A tyrosine sits in a loop of RuvC, offering its broad aromatic ring to any binder that can reach it. The rest of the site includes an exposed β-strand and a helix rich in charged side chains. The target, from a Planctomycetota bacterium, is a crossover junction endodeoxyribonuclease, an enzyme that cuts Holliday junctions in DNA.

The target sequence: MSDSVRILGFDPGTRIAGYGIIDAAAGGELSVVSYGAIRLQPAGRKLPISRRLRNLYEALDEIVREHRPGALALEKIFHGRSFESVMKVGEARGIGLLVGSLHELEIEEYAATRVKKAVTGNGQASKSQVQAMMTRLLDFDEPPYPQDVTDALAIAFCYAQGLWSINLSKT

The starting minibinder, 73 residues long: ERREARRFAEEILRRLKNDLSEDELRRLRAGLEEFLRDPDIEVVVQFKGNGDFRVTFYDEDGDVIAEIRRRRR

In silico complex, binder last:
Amino acid sequence: MSDSVRILGFDPGTRIAGYGIIDAAAGGELSVVSYGAIRLQPAGRKLPISRRLRNLYEALDEIVREHRPGALALEKIFHGRSFESVMKVGEARGIGLLVGSLHELEIEEYAATRVKKAVTGNGQASKSQVQAMMTRLLDFDEPPYPQDVTDALAIAFCYAQGLWSINLSKT
Amino acid sequence: ERREARRFAEEILRRLKNDLSEDELRRLRAGLEEFLRDPDIEVVVQFKGNGDFRVTFYDEDGDVIAEIRRRRR
Repeated sequence: MSDSVRILGFDPGTRIAGYGIIDAAAGGELSVVSYGAIRLQPAGRKLPISRRLRNLYEALDEIVREHRPGALALEKIFHGRSFESVMKVGEARGIGLLVGSLHELEIEEYAATRVKKAVTGNGQASKSQVQAMMTRLLDFDEPPYPQDVTDALAIAFCYAQGLWSINLSKT
Repeated sequence: ERREARRFAEEILRRLKNDLSEDELRRLRAGLEEFLRDPDIEVVVQFKGNGDFRVTFYDEDGDVIAEIRRRRR
């Protein structure tokens, strides 16, 4: 019976997908397992969307097989973006959900304001405030790069904080 | 001309240059130059909590064409 949960945070973008994996212990201890950026959209020529999505799937699948998280945390799609941007993010996000489902991960989704509040105590925090707090909480020498990586780690942290704040008991 | 791609390549070099041998840095630069030149080259950058990292370059078919990694001791 483990009191530790390994959490994959995934922040899909139109050009960069960020991921972050942390171990969250029942006593509140965090450790970073892995983080990184998956695929950039190449300049000047576009891979077909089907090929791009396949490559994203394969990269995520390998990460999950290597690190074997028990949970996947995602950010909910938010309003205020163009329809085209929302559709593109949705395609990448769908790949994350598929990988999570195929590996039977616990899947949770959070509003951006909830992620910011979990990290900083302020749901209206700036990106730089979230970045600064994540750097400190995870004991990095400098902020992770690119921002998509920091955002993915923040989403994973939001999941971890949910575990601690409820003090859940299993049946 | 993709300013985001150039910025990414420059920042990766800045963060990793002091952690790589001259040989490894040369290979990283060559991979990043290919990424910037060929729009079908993709890159994945991965870090571990212990400071180990891996930068992998893929062609349009998903085959690895270069990999640079650093392991702690």

The binder's first strand pairs with the target's strand from V33 to R39, while its first helix lies against that tyrosine, Y145. All structures and binding effects here are computed rather than measured, so they may be mistaken. Each mutant is compared with the parent, meaning the best design so far.

## Along the first strand

What do D40T, E42T and F47H do together? Predicted affinity increases. Binder position 42 gives up salt bridges to the target's R39 and R52, but as threonine it keeps the hydrogen bond to N55 and rests against L40. Positions 40 and 47 hold their contacts.

In the binder's helix, F8 moves from target L40 to I16 and R39, and I12 meets Y145. This repacking may outweigh the lost salt bridges, though no single change can take the credit. The mutant becomes the parent.

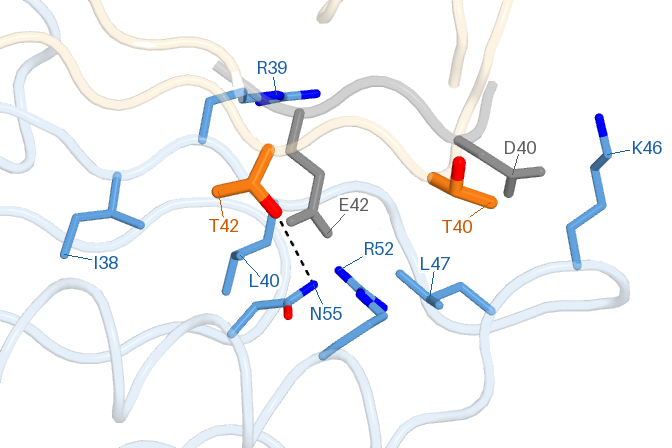
E42T and D40T near target R39, L40, L47, R52 and N55, with old side chains gray, new ones orange and target residues blue. Each close-up shows one of several predicted models, with close polar atoms joined by dashes; the discussion ignores those that don't recur across predictions.

## A ring at position 44

How does the binder respond to I41T, V44Y and H47I? Predicted affinity decreases sharply, and no reliable pose emerges. In the parent, V44 lies against target I38, H47 lies against Y35, and I41 only grazes the target. A tyrosine may be too bulky beside I38, but without a dependable structure that is a guess.

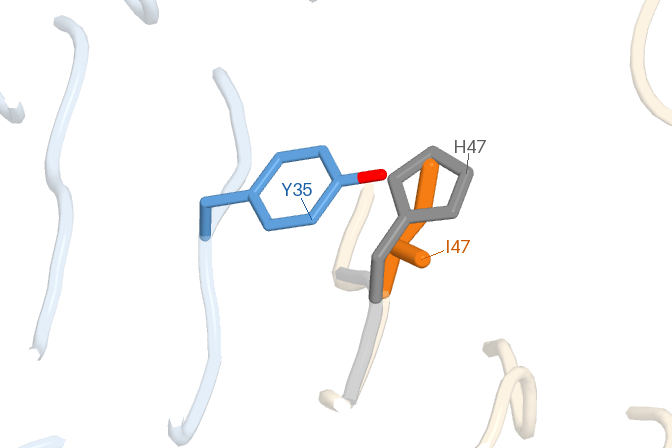
H47I beside target Y35.

## Reversing a helix charge

What follows from R15E, F35P and T42V? The result is a decrease in predicted affinity. Binder R15 had paired with target E142 and hydrogen-bonded to the backbone of P143. Glutamate pairs with target R39 instead, and the pose shifts, taking binder F8 off I16 and Y145. P35 loses the phenylalanine's packing, while V42 touches target N55 without a hydrogen bond. The reversed charge plausibly suits E142 poorly, although proline could also disturb the binder's second helix.

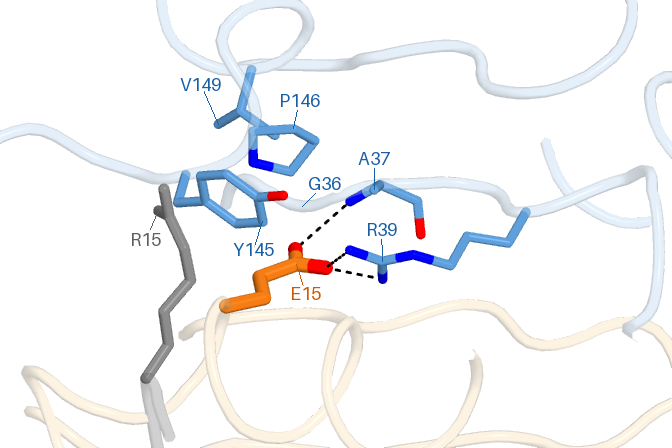
R15E near target A37, R39, Y145 and P146, with the old binder laid onto the new pose.

## Lysine for arginine

Do R15K, K48S and Y58V make a difference? Yes, predicted affinity decreases. Lysine preserves most of the arginine's role, including the salt bridge to target E142 and the hydrogen bond to P143. The clearer losses are along the target's helix, where E66 loses its salt bridge to binder K48 and E62 its hydrogen bond to Y58. Any of the three changes could contribute.

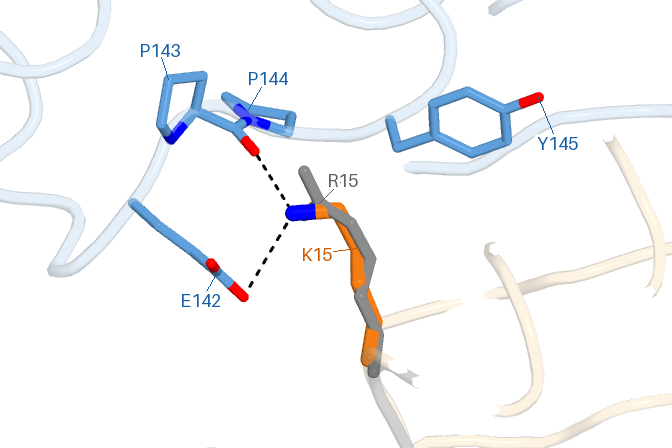
R15K with target E142, P143 and Y145.

## Glutamine and histidine

What about R15Q with K48H? This pair decreases predicted affinity. Glutamine still leans on target Y145, but the links to E142 and P143 are gone. Binder H48 only skims the surface where lysine had paired with target E66. Both changes remove positive charge near a target glutamate, and this mutant alone cannot separate their effects.

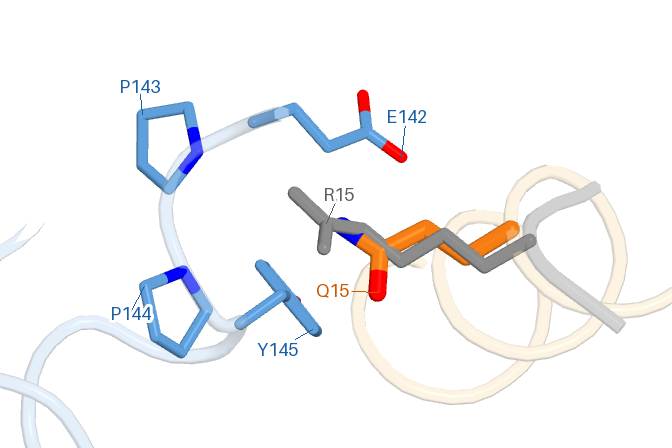
R15Q beside target E142, P143 and Y145.

## At the amino terminus

Where do E1R and A5V leave the design? Predicted affinity is essentially unchanged. Before and after, binder position 1 merely brushes target R15, and position 5 makes only glancing contact around R39. Binder E4 gains a salt bridge to R39 with no evident benefit, and the parent stays.

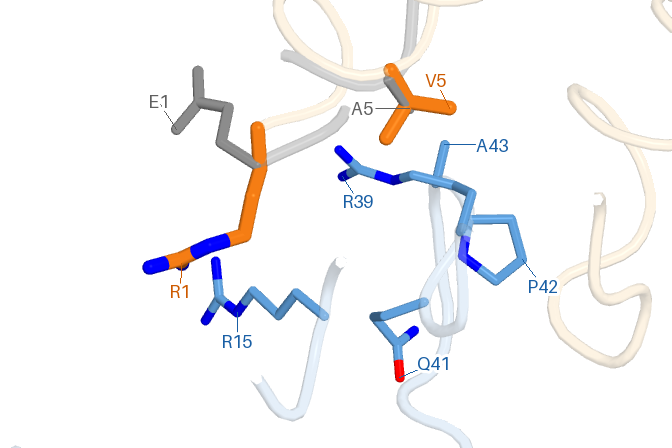
E1R and A5V near target R15, R39, Q41 and P42.

## Phenylalanine at position 47

How do R29E, H47F and K48S fare? Predicted affinity holds about level, so the parent is kept. Binder position 29 has no lasting contact with the target. Either ring at 47 lies on target Y35 and keeps the backbone bonds to S34 and Y35. S48 gives up the salt bridge to target E66, which suggests that this pairing is dispensable.

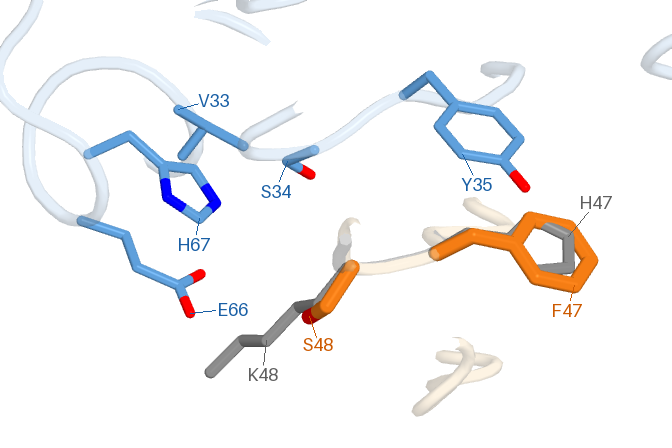
H47F and K48S with target V33, S34, Y35 and E66.

## Redistributing helix charges

What happens with E1K, E11R and R14Y? Predicted affinity decreases. Binder position 1 stays peripheral, and arginine at 11 rests on target Y145 as glutamate did. Tyrosine at 14, however, loses the salt bridge to target E142 and finds no steady replacement. That loss is the most visible explanation, though it is not tested alone.

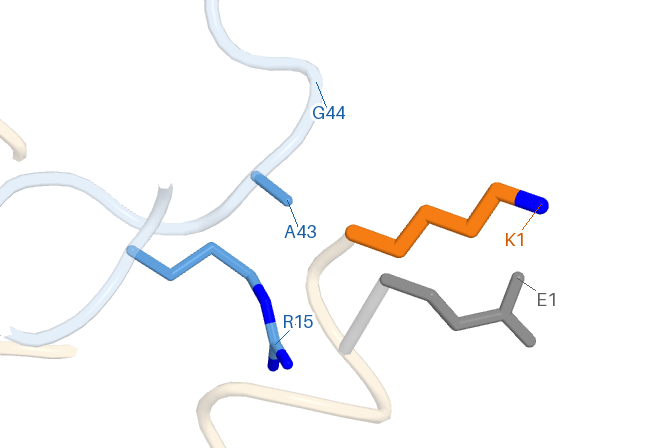
E1K near target R15, A43 and G44.

## Positions 4, 5 and 48

And if E4D and A5R accompany K48H? Predicted affinity increases, and all three changes pass into the new parent. The contacts do little to explain why. Binder D4 keeps the salt bridge to target R15, R5 hardly reaches R39 and Q41, and H48 gives up the pairing with E66. Binder T42 even loses its hydrogen bond to N55. Since K48H is tolerated here, R15Q looks the likelier cause of the earlier decrease with that pair.

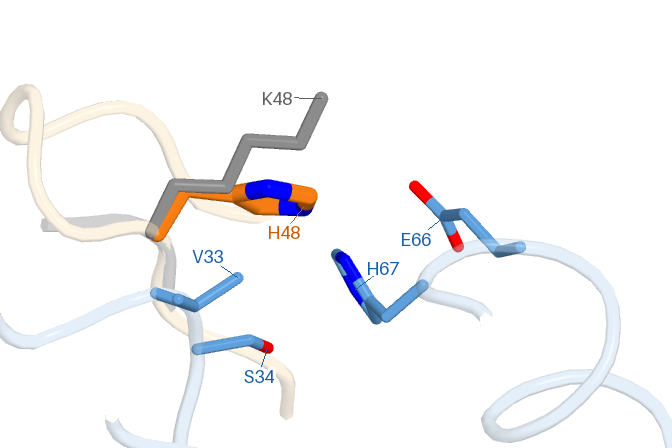
K48H among target V33, S34, E66 and H67.

## Valines and a methionine

What comes of F8V, E11M and T40V? There is a large decrease in predicted affinity, and the binder cannot be placed with confidence. The parent's F8 spans target I16, R39 and Y145, with E11 also against Y145 and T40 against K46 and L47. Valine is probably too short to fill the ring's place, although the other changes may share the blame.

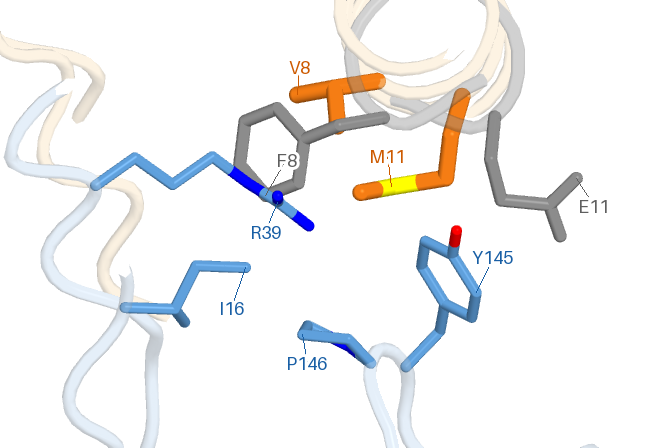
F8V and E11M with target I16, R39, Y145 and P146.

## Aromatics in the loops

Which way do R5S, G49Y and D61W move the design? They decrease predicted affinity, despite several new contacts. Binder S5 hydrogen-bonds to target R39 and Q41, and Y49 adds packing against V33 while keeping its backbone bond. W61 lies against target R51 and bonds through its backbone to target R54.

In exchange, R51 loses its salt bridge to binder D61 and its hydrogen bond to the backbone of E60. Those losses, or strain from replacing a loop glycine, may outweigh the gains.

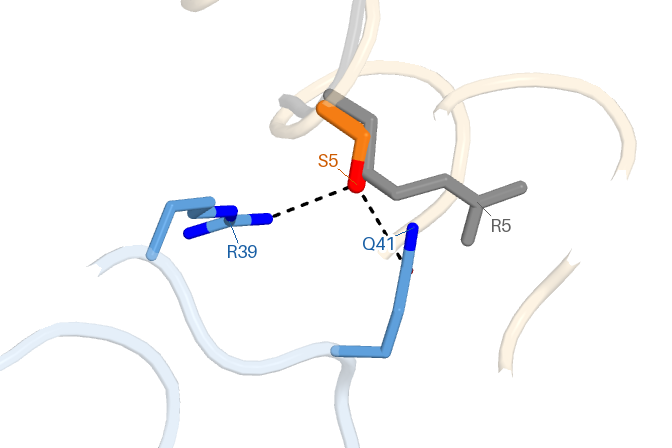
R5S beside target R39 and Q41.

## Methionines and a lysine

How does a mutant carrying F8M, I41K and Q46M compare? Its predicted affinity decreases steeply, leaving no trustworthy pose. The changes replace the ring that meets target I16, R39 and Y145, and the glutamine that rests on Y19. Flexible methionine may be a poor substitute for a flat ring. Binder I41 makes little target contact, but a charge there could unsettle the binder's own fold.

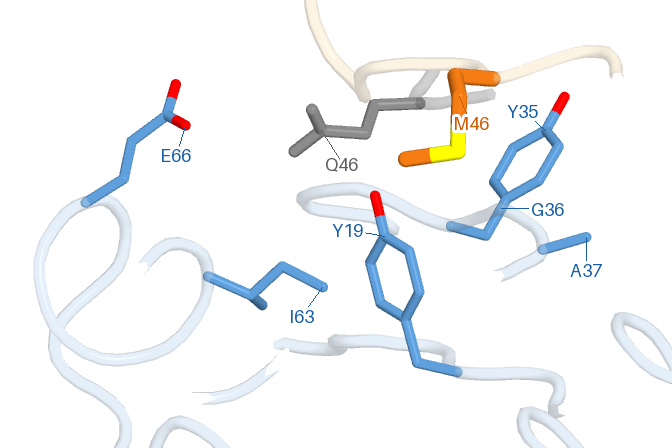
Q46M with target Y19, Y35, I63 and E66.

## Positions 41 and 58

What is the effect of I41Y and Y58D? Predicted affinity decreases greatly, and the binding pose is uncertain. Binder Y58 had hydrogen-bonded to target E62, which an aspartate would be expected to repel. Every mutant that replaces binder I41 has also lacked a reliable pose. That hints at a structural role for the isoleucine, though it is never changed alone.

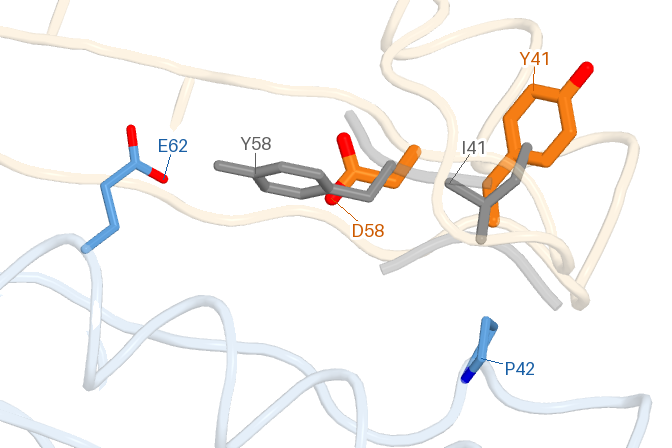
I41Y and Y58D with target P42 and E62.

## Reshaping side chains

Do I12L, T40H and V44I shift the balance? They do, with a decrease in predicted affinity. Binder H40 adds a hydrogen bond to the backbone of target K46, and I44 reaches A59 as well as I38. Leucine at 12, though, loses isoleucine's contact with target Y145. The fit around that tyrosine may count for more than added contacts elsewhere.

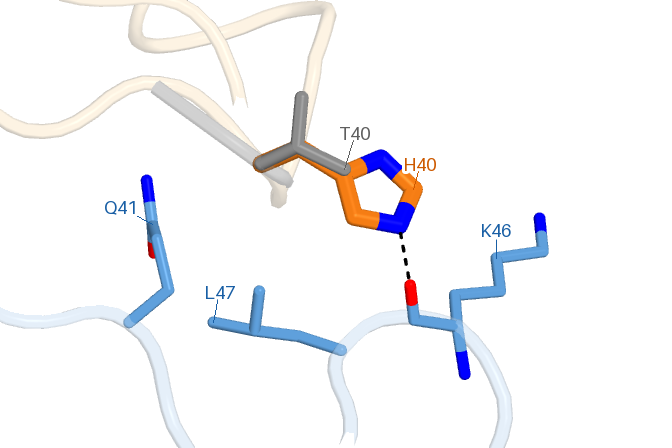
T40H near target Q41, K46 and L47.

## A pair of lysines

What do Y58K and E60K bring? Predicted affinity increases, making this mutant the parent. Binder K58 replaces a hydrogen bond to target E62 with a salt bridge. K60 looks less comfortable, since the backbone bond to target R51 is lost and like charges now sit close together. The new salt bridge is the more plausible source of the gain, consistent with the poorer mutants carrying valine or aspartate at 58, but the lysines are only tested together.

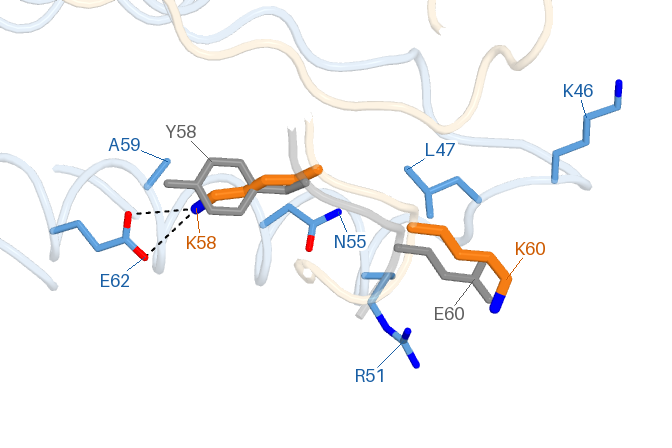
E60K and Y58K near target R51, N55 and E62.

## Proline at position 45

How do E1D, R7K and V45P play out? Predicted affinity decreases by a wide margin. Binder D1 loses the salt bridge that E1 makes to target R15 in this parent, while position 7 stays marginal. Binder D4 also parts from target R39, and I12 from Y145.

P45 keeps a backbone hydrogen bond with target A37 and packs against it, so the local contacts reveal little damage. Proline lacks an amide hydrogen and restricts the backbone, however, which may weaken the strand pairing.

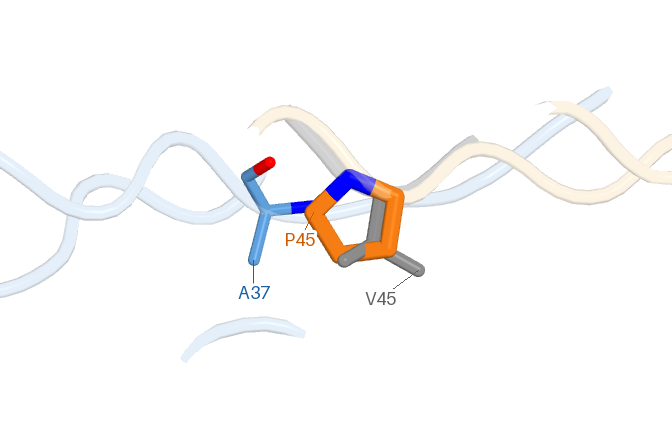
V45P beside target A37.

## Positions 8, 15 and 46

What happens when F8W, R15P and Q46F are combined? A large decrease in predicted affinity follows. Binder W8 touches target R39 but no longer I16 or Y145. P15 loses all of the arginine's contacts with the target loop and may distort its own helix, while F46 scarcely meets target Y19. With binder I12 also off Y145, much of the helix's hold appears lost, and the parent stands.

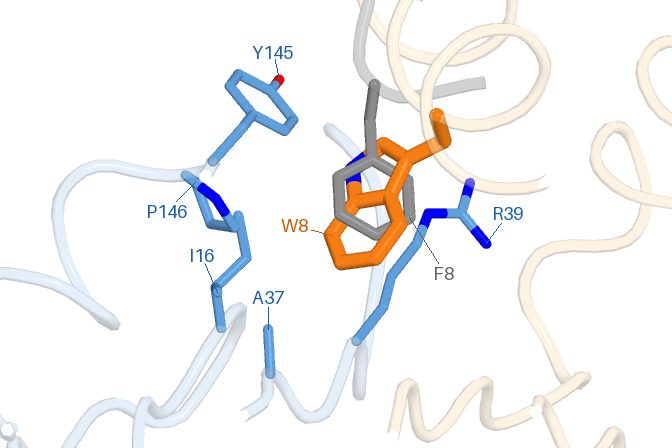
F8W with target I16, R39 and Y145.

## What this target asks of a binder

The best design overall is the one produced by Y58K and E60K: ERRDRRRFAEEILRRLKNDLSEDELRRLRAGLEEFLRDPTITVVVQHHGNGDFRVTFKDKDGDVIAEIRRRRR

It also carries E4D, A5R, D40T, E42T, F47H and K48H. Its predicted affinity is far higher than that of the starting design, and its interface is modelled with confidence.

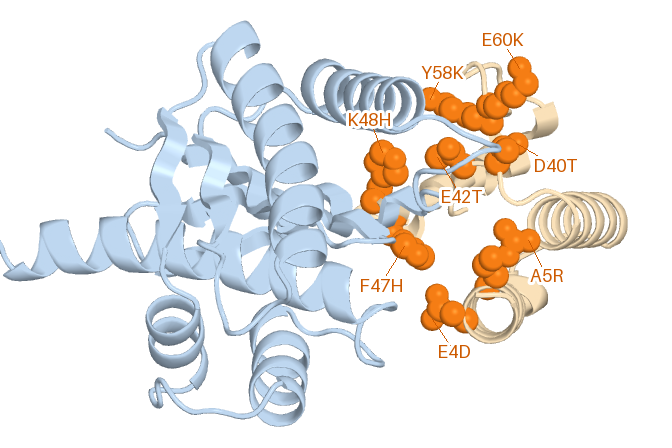
The final complex, with the target pale blue, the binder pale orange and the side chains that differ from the start as orange spheres.

The predictions favor a binder strand whose backbone, at positions 43, 45 and 47 and the adjoining G49, pairs with target R39, A37, Y35 and V33. Along it, the best design keeps a compact valine at 44 against target I38 and glutamine at 46 against Y19. Either histidine or phenylalanine appears to suit position 47, and 48 does not seem to need a charge.

In the binder's first helix, they favor phenylalanine at 8 and isoleucine at 12 against target Y145, with arginines at 14 and 15 facing E142. Along the target's helix, they favor complementary charges: binder K58 with E62, binder R54 with E66, and binder D61 with R51.

Because the changes come in groups, the warnings are inferences too. The predictions argue against proline in the pairing strand or the helices, against replacing binder F8, R15 or I41, and against acidic residues facing target E62 or E142. They also give no support to adding bulk merely to gain contacts.